A minibinder and its variants against a RidA family protein

The surface we are looking at belongs to a RidA family protein from Actinomycetes. It is made of helices and neighboring loops, where leucine, alanine and valine side chains lie among charged and polar ones. A 64-residue minibinder covers it with one face of a beta sheet. Nothing here is measured: the structures are computed, and every statement about binding is inferred from them.

The target sequence: MSSVQINGPRDGHTRSATVSPGSLVFTAGAAPIDADGATVAPGNVREQAVQCMKNLEAALVESGATLRDVAKITVFVAEHLQADLVVAWDAVTEAFGDHKPAGSLLGVSVLAYDEQLVEIEAVAAIRG

The starting binder: MLKIEENERFILIRFSRGDKDIVAVIDKKGEIWTLYIYYKDGSYFIFRGNLEEVLRTTVEAMLQ

A model of the two together, with the target as the first chain:
Amino acid sequence: MSSVQINGPRDGHTRSATVSPGSLVFTAGAAPIDADGATVAPGNVREQAVQCMKNLEAALVESGATLRDVAKITVFVAEHLQADLVVAWDAVTEAFGDHKPAGSLLGVSVLAYDEQLVEIEAVAAIRG
Amino acid sequence: MLKIEENERFILIRFSRGDKDIVAVIDKKGEIWTLYIYYKDGSYFIFRGNLEEVLRTTVEAMLQ
Repeated sequence: MSSVQINGPRDGHTRSATVSPGSLVFTAGAAPIDADGATVAPGNVREQAVQCMKNLEAALVESGATLRDVAKITVFVAEHLQADLVVAWDAVTEAFGDHKPAGSLLGVSVLAYDEQLVEIEAVAAIRG
Repeated sequence: MLKIEENERFILIRFSRGDKDIVAVIDKKGEIWTLYIYYKDGSYFIFRGNLEEVLRTTVEAMLQ
């Protein structure tokens, strides 16, 4: 069973998650880069969010975790429209399926890689 | 094929069929709503109108 208890959701929104004693996994921010280190899908927030979730999942697997072990997700979007945030979040929730970690969704001015529009980081918990 | 989600401000409609893949975001702020239609290639189209005009435009995008 998961070390993560999702508290809620309330009105479709998870406000907190509680973790059992064990190990925590903190991922670095997952950028939407491919195996060659290039930013995928320039100008495309949705496809970049999809790639970020793939890269995030890979990082979690390296640490012995899965997406279902995620307690907290933070999504950064370097765009101008609140609609861009909605689009990015949709891709993130699609990747999680019925797992609903506590989350933050933020617009930012700029991200670190050329043409990067999305970055995603997570805190997960696994049993000790 | 078709997913619709809504909160007090936004309606999100995701439609996919074969190679057609669009996401419509409707911002319900105010009397005149703003529709954003995002296409698979990342481009988007913006339309402002009342409820009927916004919904009609969304359906037209799904059928094209």

At each step we mutate the template, meaning the best design so far, and compare the variant with it. Mutations are always in the binder, and I will say so whenever a residue is the target's.

Step 1. Computed for E5K: much tighter binding to the target. E5, on strand 1, has no steady partner, whereas K5 rests against target D90, forms a salt bridge with it and hydrogen-bonds to target T93. Nearby, R14 settles against target R46, D21 and V23 lose their hold on that arginine, and D21 ends up near target E47. The likely reason for the gain is that a positive charge replaces a negative one beside an acidic stretch of helix. This variant becomes the template.

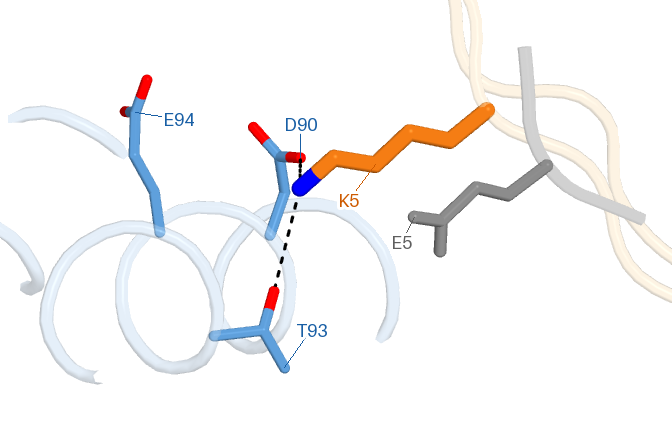
E5K beside target D90, T93 and E94, with the old side chain in gray, the new one in orange and target residues in blue. Only one of the repeated predictions is pictured each time, with dashes for its possible hydrogen bonds; the description keeps to bonds found in a majority of the models.

Step 2. Where R14K+V25F+Y39S is made, this binder's predicted affinity falls sharply. In the template, R14 on strand 2 pairs with target D90 and E94, V25 on strand 3 sits against target A83 and V86, and Y39 on strand 4 only grazes target N44. The variant cannot be placed reliably, so we have no new contacts to inspect. The bulky phenylalanine is a suspect, but this step cannot separate the mutations.

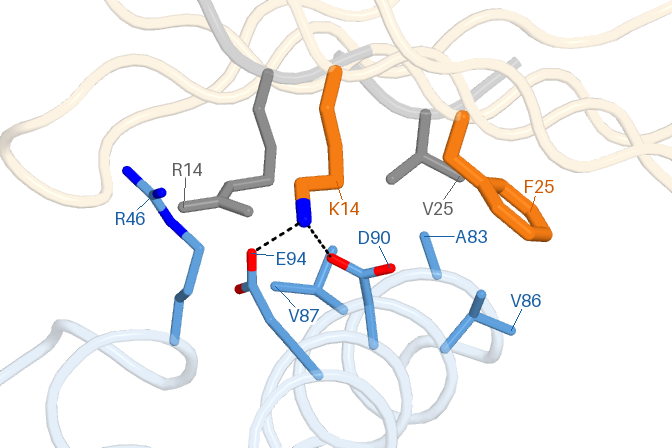
R14K and V25F with target R46, A83, V86, V87, D90 and E94.

Step 3. It would seem that F10L+Y44R leaves predicted affinity for the target far lower. Both rings have hydrophobic partners in the template: F10 on strand 2 meets target V86, and Y44 on strand 5 meets target L81. No trustworthy complex emerges once they are replaced. Lost packing may be responsible, though we cannot say at which position.

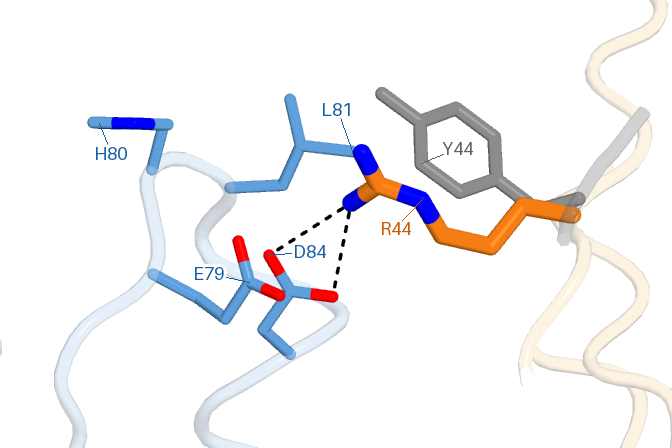
Y44R with target E79, H80, L81 and D84.

Step 4. Here K5M+Y36F is examined. Modelled binding to the target is diminished by it. On strand 4, F36 keeps the tyrosine's contacts with target L81 and A83. M5, however, only brushes target D90 and T93, without the lysine's salt bridge or hydrogen bond. That seems the likelier cost, even though the binder's K3 now pairs with target D90.

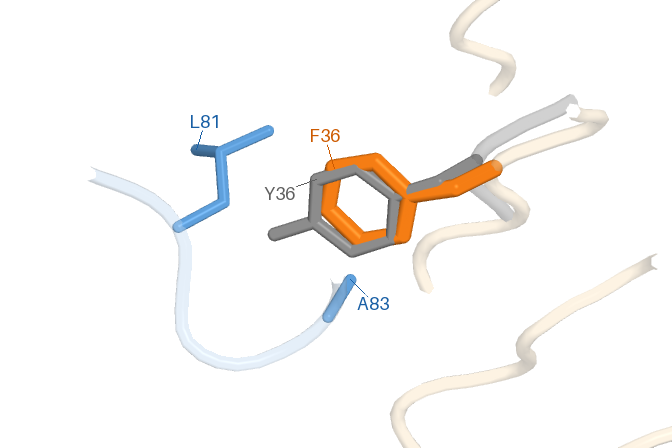
Y36F with target L81 and A83.

Step 5. Versus the template, the V25F variant is predicted to be much the weaker binder. Valine fits against target A83 and V86, while phenylalanine leaves the binder without a convincing position. Sheet and helix probably lie too close here to admit a ring. This mutation alone would be enough to account for step 2, although that does not clear its companions.

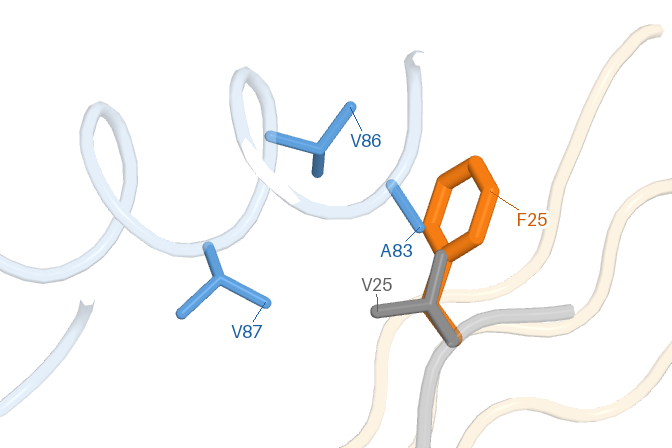
V25F with target A83, V86 and V87.

Step 6. Computed for L12I+K40R: essentially unaltered binding to the target. On strand 2, L12 touches target V86 and D90, and I12 keeps only the valine. In a loop, R40 preserves the backbone hydrogen bond to target N44 and adds a salt bridge to target E47. A loss and a gain may cancel, or both may be minor. We keep the template.

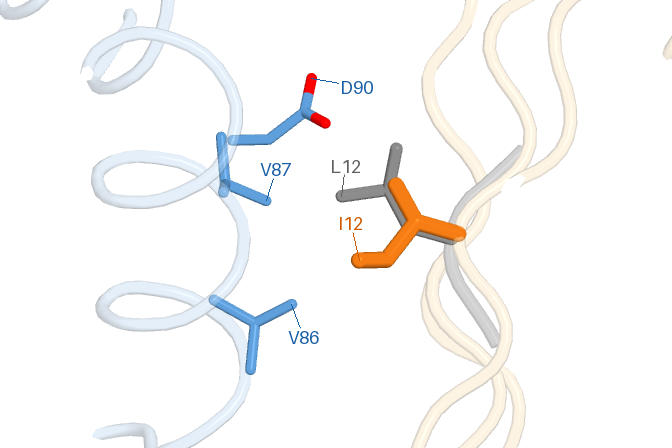
L12I with target V86, V87 and D90.

Step 7. Where R9H+V25S+G42M is made, the expected affinity drops steeply. In the template, loop residue R9 hydrogen-bonds to target Q82, V25 covers target A83 and V86, and G42 on strand 5 skims target G43 and N44. The variant's placement is uncertain. A small polar serine plausibly suits the valine's nonpolar site poorly, but either of the other mutations could contribute.

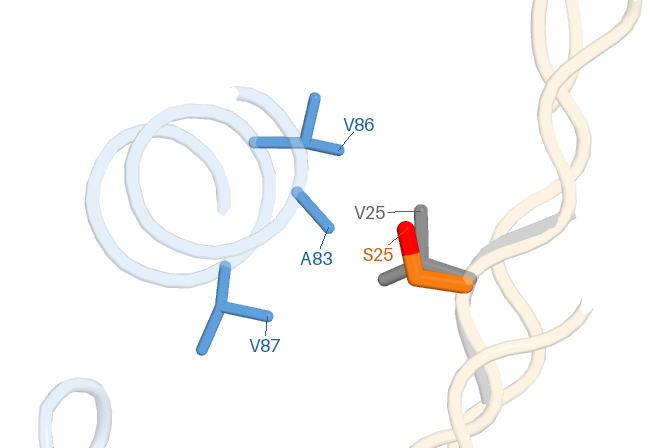
V25S with target A83, V86 and V87, the variant laid onto the template's pose.

Step 8. It would seem that R14K+V25I leaves computed affinity for the target lower. K14 keeps the salt bridges to target D90 and E94, but leans on that aspartate instead of target R46. I25 retains target A83 and V86 and also reaches target V87. Elsewhere, D21 and V23 regain target R46, while L12 loses target V86. These contacts do not readily explain the decline, a reminder that added contacts need not improve a design.

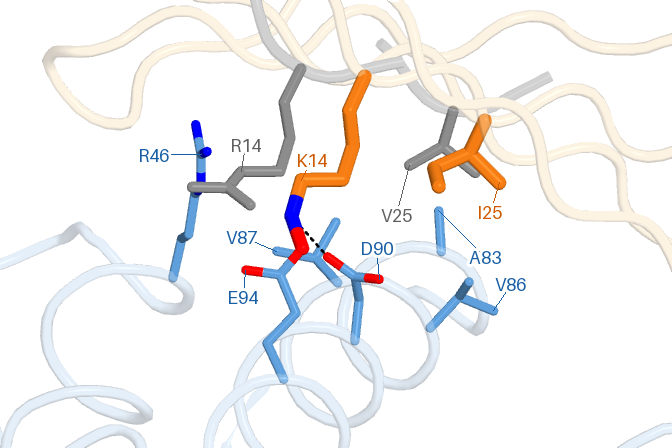
R14K and V25I with target R46, A83, V86, V87, D90 and E94.

Step 9. Here K5Y is examined. Predicted binding to the target is greatly diminished by it. Tyrosine cannot reproduce the lysine's salt bridge with target D90, and no dependable arrangement of the two proteins is found. Taken with glutamate and methionine at this position, the result suggests that positive charge is what counts here.

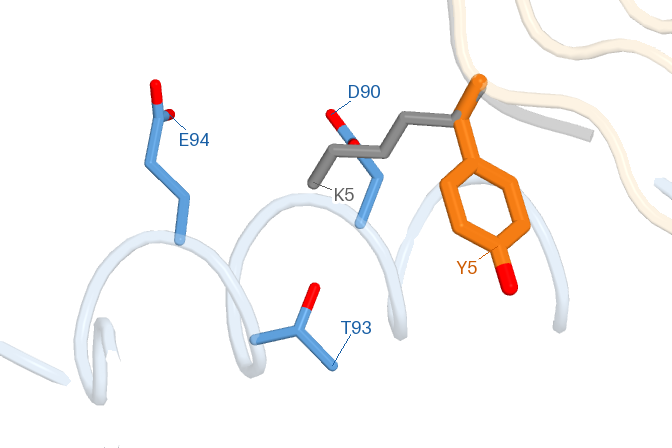
K5Y with target D90, T93 and E94, the variant overlaid on the template's pose.

Step 10. Versus the template, the D21N variant is expected to be a far weaker binder. D21, on strand 3, lies near the like charge of target E47, so you might think neutralizing it would help. Instead the binder can no longer be positioned with confidence. The template's contacts do not explain this result.

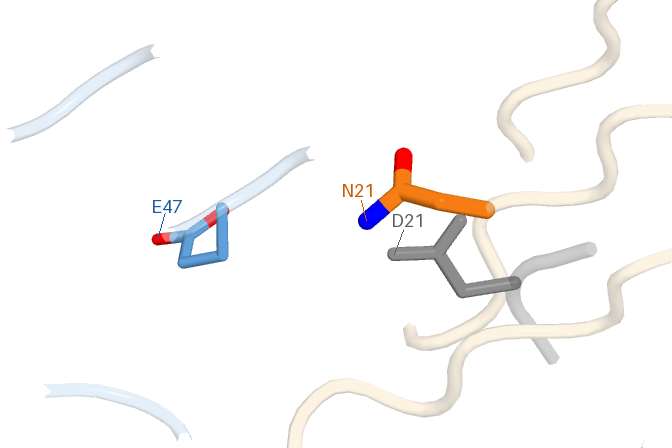
D21N with target E47.

Step 11. Computed for R9M+Y39F: much weaker binding to the target. Methionine lacks the polar group that arginine can offer target Q82, while Y39 makes only glancing contact with target N44. There is no reliable new interface to read. Both variants that replace R9 fare badly, which hints that its hydrogen bond matters, but neither changes it alone.

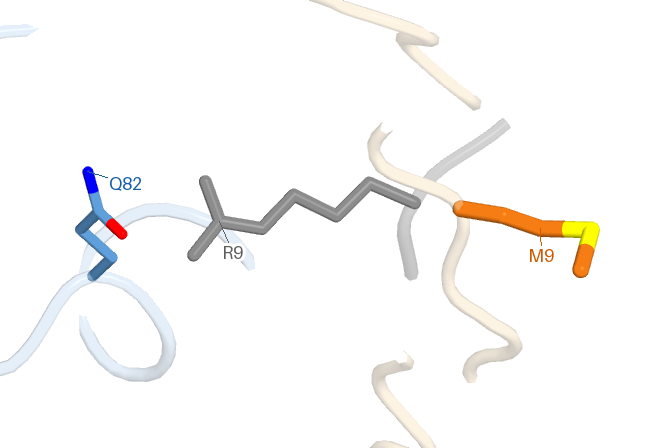
R9M with target Q82, the variant superimposed on the template's pose.

Step 12. Where Y36L+Y38M+G42Y is made, modelled affinity plunges. In the template, Y36 lies on target L81 and A83, and its strand 4 neighbor Y38 covers target A83, D84 and V87, hydrogen-bonding to the aspartate's side chain and backbone. The variant finds no convincing fit. Removing these rings and the Y38 hydroxyl is a plausible cause, though added bulk at position 42, near target G43 and N44, may hurt too.

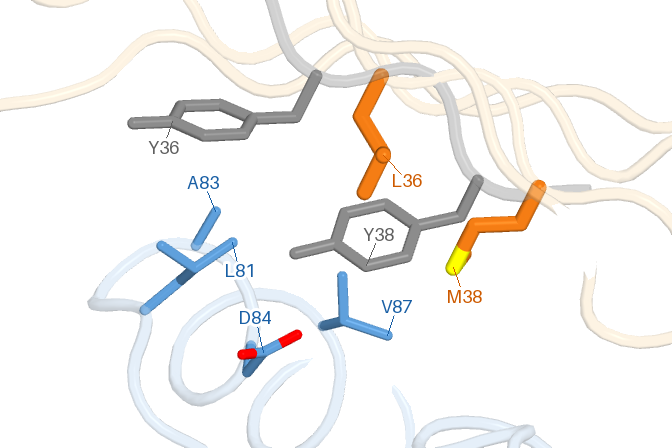
Y38M and Y36L with target L81, A83, D84 and V87, the variant laid onto the template's pose.

Step 13. It would seem that F10Y+Y44K leaves predicted affinity for the target higher. Y10 meets target V86 just as phenylalanine does. K44 gives up the tyrosine's contact with target L81 and forms salt bridges with target E79 and D84, the likelier source of the gain. Recall, though, that arginine here, alongside F10L, fares badly in step 3, so a positive charge is no guarantee. Both mutations enter the template.

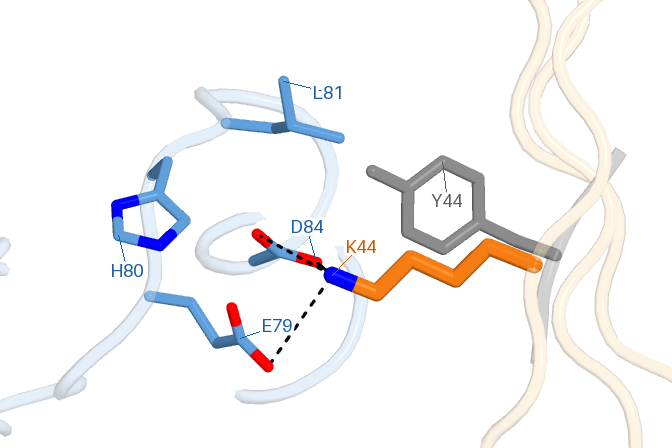
Y44K with target E79, H80, L81 and D84.

Step 14. Here F45E is examined. Computed binding to the target is severely diminished by it. Neither side chain at this strand 5 position has a lasting contact with the target, yet R9 loses its hydrogen bond to target Q82 and L12 parts from target V86. The effect is presumably indirect: the phenylalanine may support the binder's own fold in a way that a charged residue cannot.

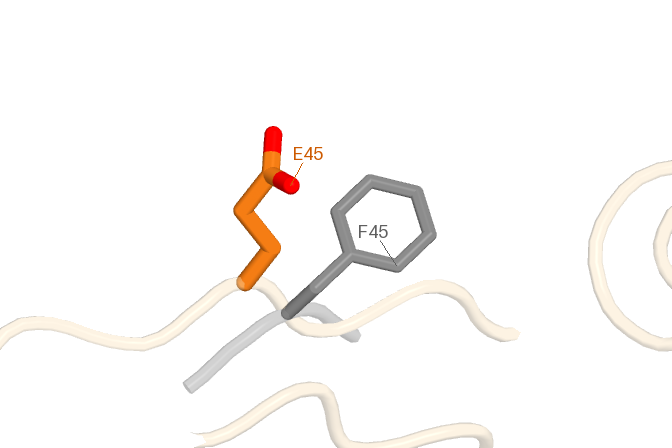
F45E with the old binder laid onto the new pose and no target residue near enough to draw.

Step 15. Versus the template, the Y10F+D21E+V23D variant is predicted to be the stronger binder. V23, on strand 3, hardly reaches target R46 and V87, whereas D23 presses against both and forms a salt bridge with the arginine. F10 still meets target V86, and E21 remains near target E47. Elsewhere, K5 closes in on target D90 and L12 loses target V86. The new charge pair is an attractive explanation, although it is not tested alone. We carry all three mutations forward.

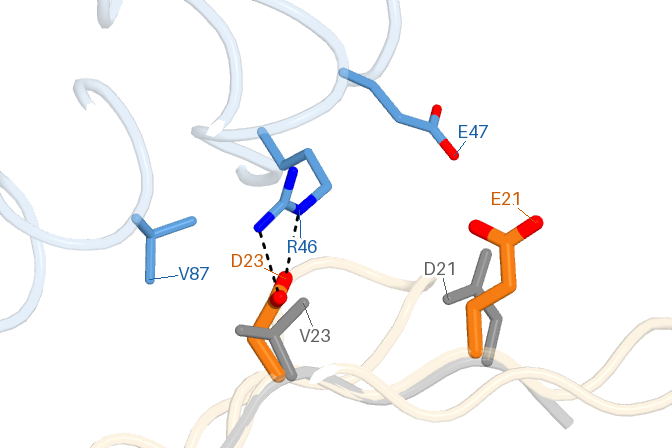
V23D and D21E with target R46, E47 and V87.

Step 16. Computed for D23P+D41L: far weaker binding to the target. Proline removes the charge that pairs with target R46, and it generally disrupts strands because it lacks a backbone amide hydrogen. D41, in a loop, has only a faint contact with target P42. With no credible complex to examine, I suspect the proline but cannot exclude the leucine.

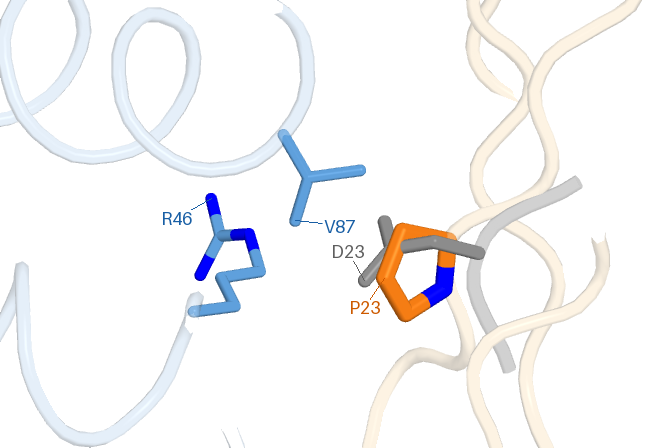
D23P with target R46 and V87.

Step 17. Where D23S+Y36E is made, predicted affinity slips a long way. Serine cannot keep the salt bridge to target R46, and glutamate puts a charge where a ring covers the nonpolar target residues L81 and A83. Either could be costly, and the variant's position is too uncertain to tell us more.

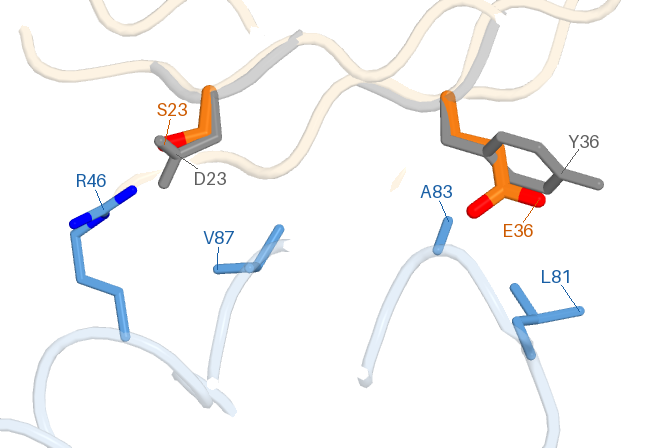
D23S and Y36E with target R46, L81, A83 and V87, the variant overlaid on the template's pose.

Step 18. It would seem that L12K+R14L leaves modelled affinity for the target much lower. K12 adds target V86 and V87 to the leucine's contact with target D90. But where R14 lies along target R46 and pairs with target E94, L14 merely grazes target R46 and D90. Meanwhile K5 gains a salt bridge to target E94 but loosens its packing against target D90, and D23 loses target V87. Losing the arginine may be the cause, as may placing a charged lysine beside valines.

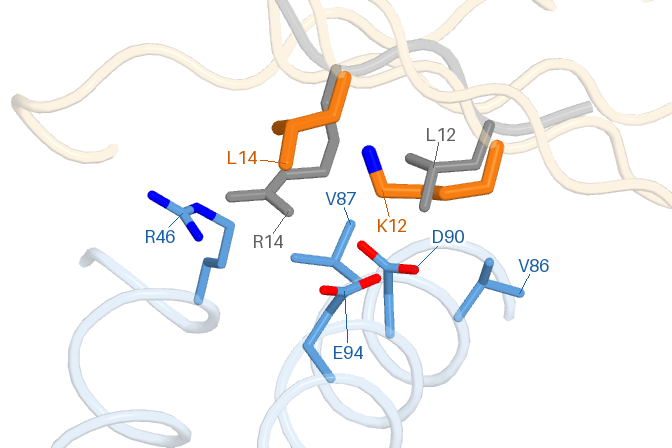
L12K and R14L with target R46, V86, V87, D90 and E94.

The best design overall is therefore the template from step 15, predicted to bind far better than the start, with a confidently modelled interface. It carries E5K+D21E+V23D+Y44K, position 10 having returned to phenylalanine.

Its sequence: MLKIKENERFILIRFSRGDKEIDAVIDKKGEIWTLYIYYKDGSKFIFRGNLEEVLRTTVEAMLQ

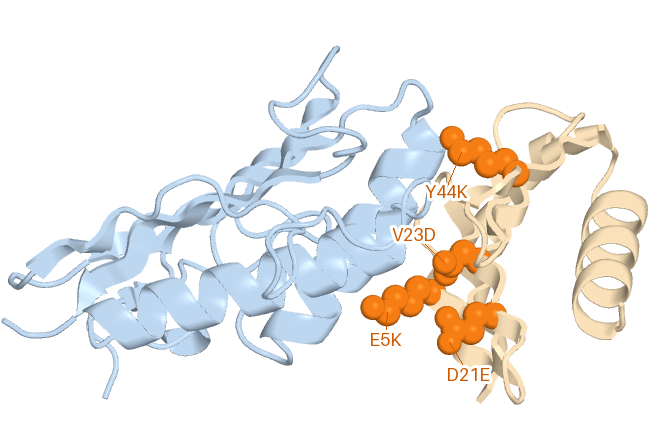
The final complex, with the target in pale blue, the binder in pale orange and side chains that differ from the start as orange spheres.

So what does this target want? The predictions favor a snug, largely nonpolar center over target L81, A83, V86 and V87. In the binder, that means valine at 25, an aromatic ring at 10 and at 36, and tyrosine at 38, where it also hydrogen-bonds to target D84.

Around that center, they favor complementary charges: K5 for target D90, K3 and R14 for target E94, D23 for target R46, and K44 for target E79 and D84. The evidence is cleanest for K5, which is tested alone. The best design also keeps R9 hydrogen-bonded to target Q82 and the backbone of K40 to target N44.

The predictions argue against a ring at 25, losing the positive charge at 5, neutralizing the acid at 21, and putting an acid in place of F45. Less directly, since these changes come in combinations, they discourage serine at 25, proline or serine at 23, replacing R9 or R14, and removing the rings at 36 and 38.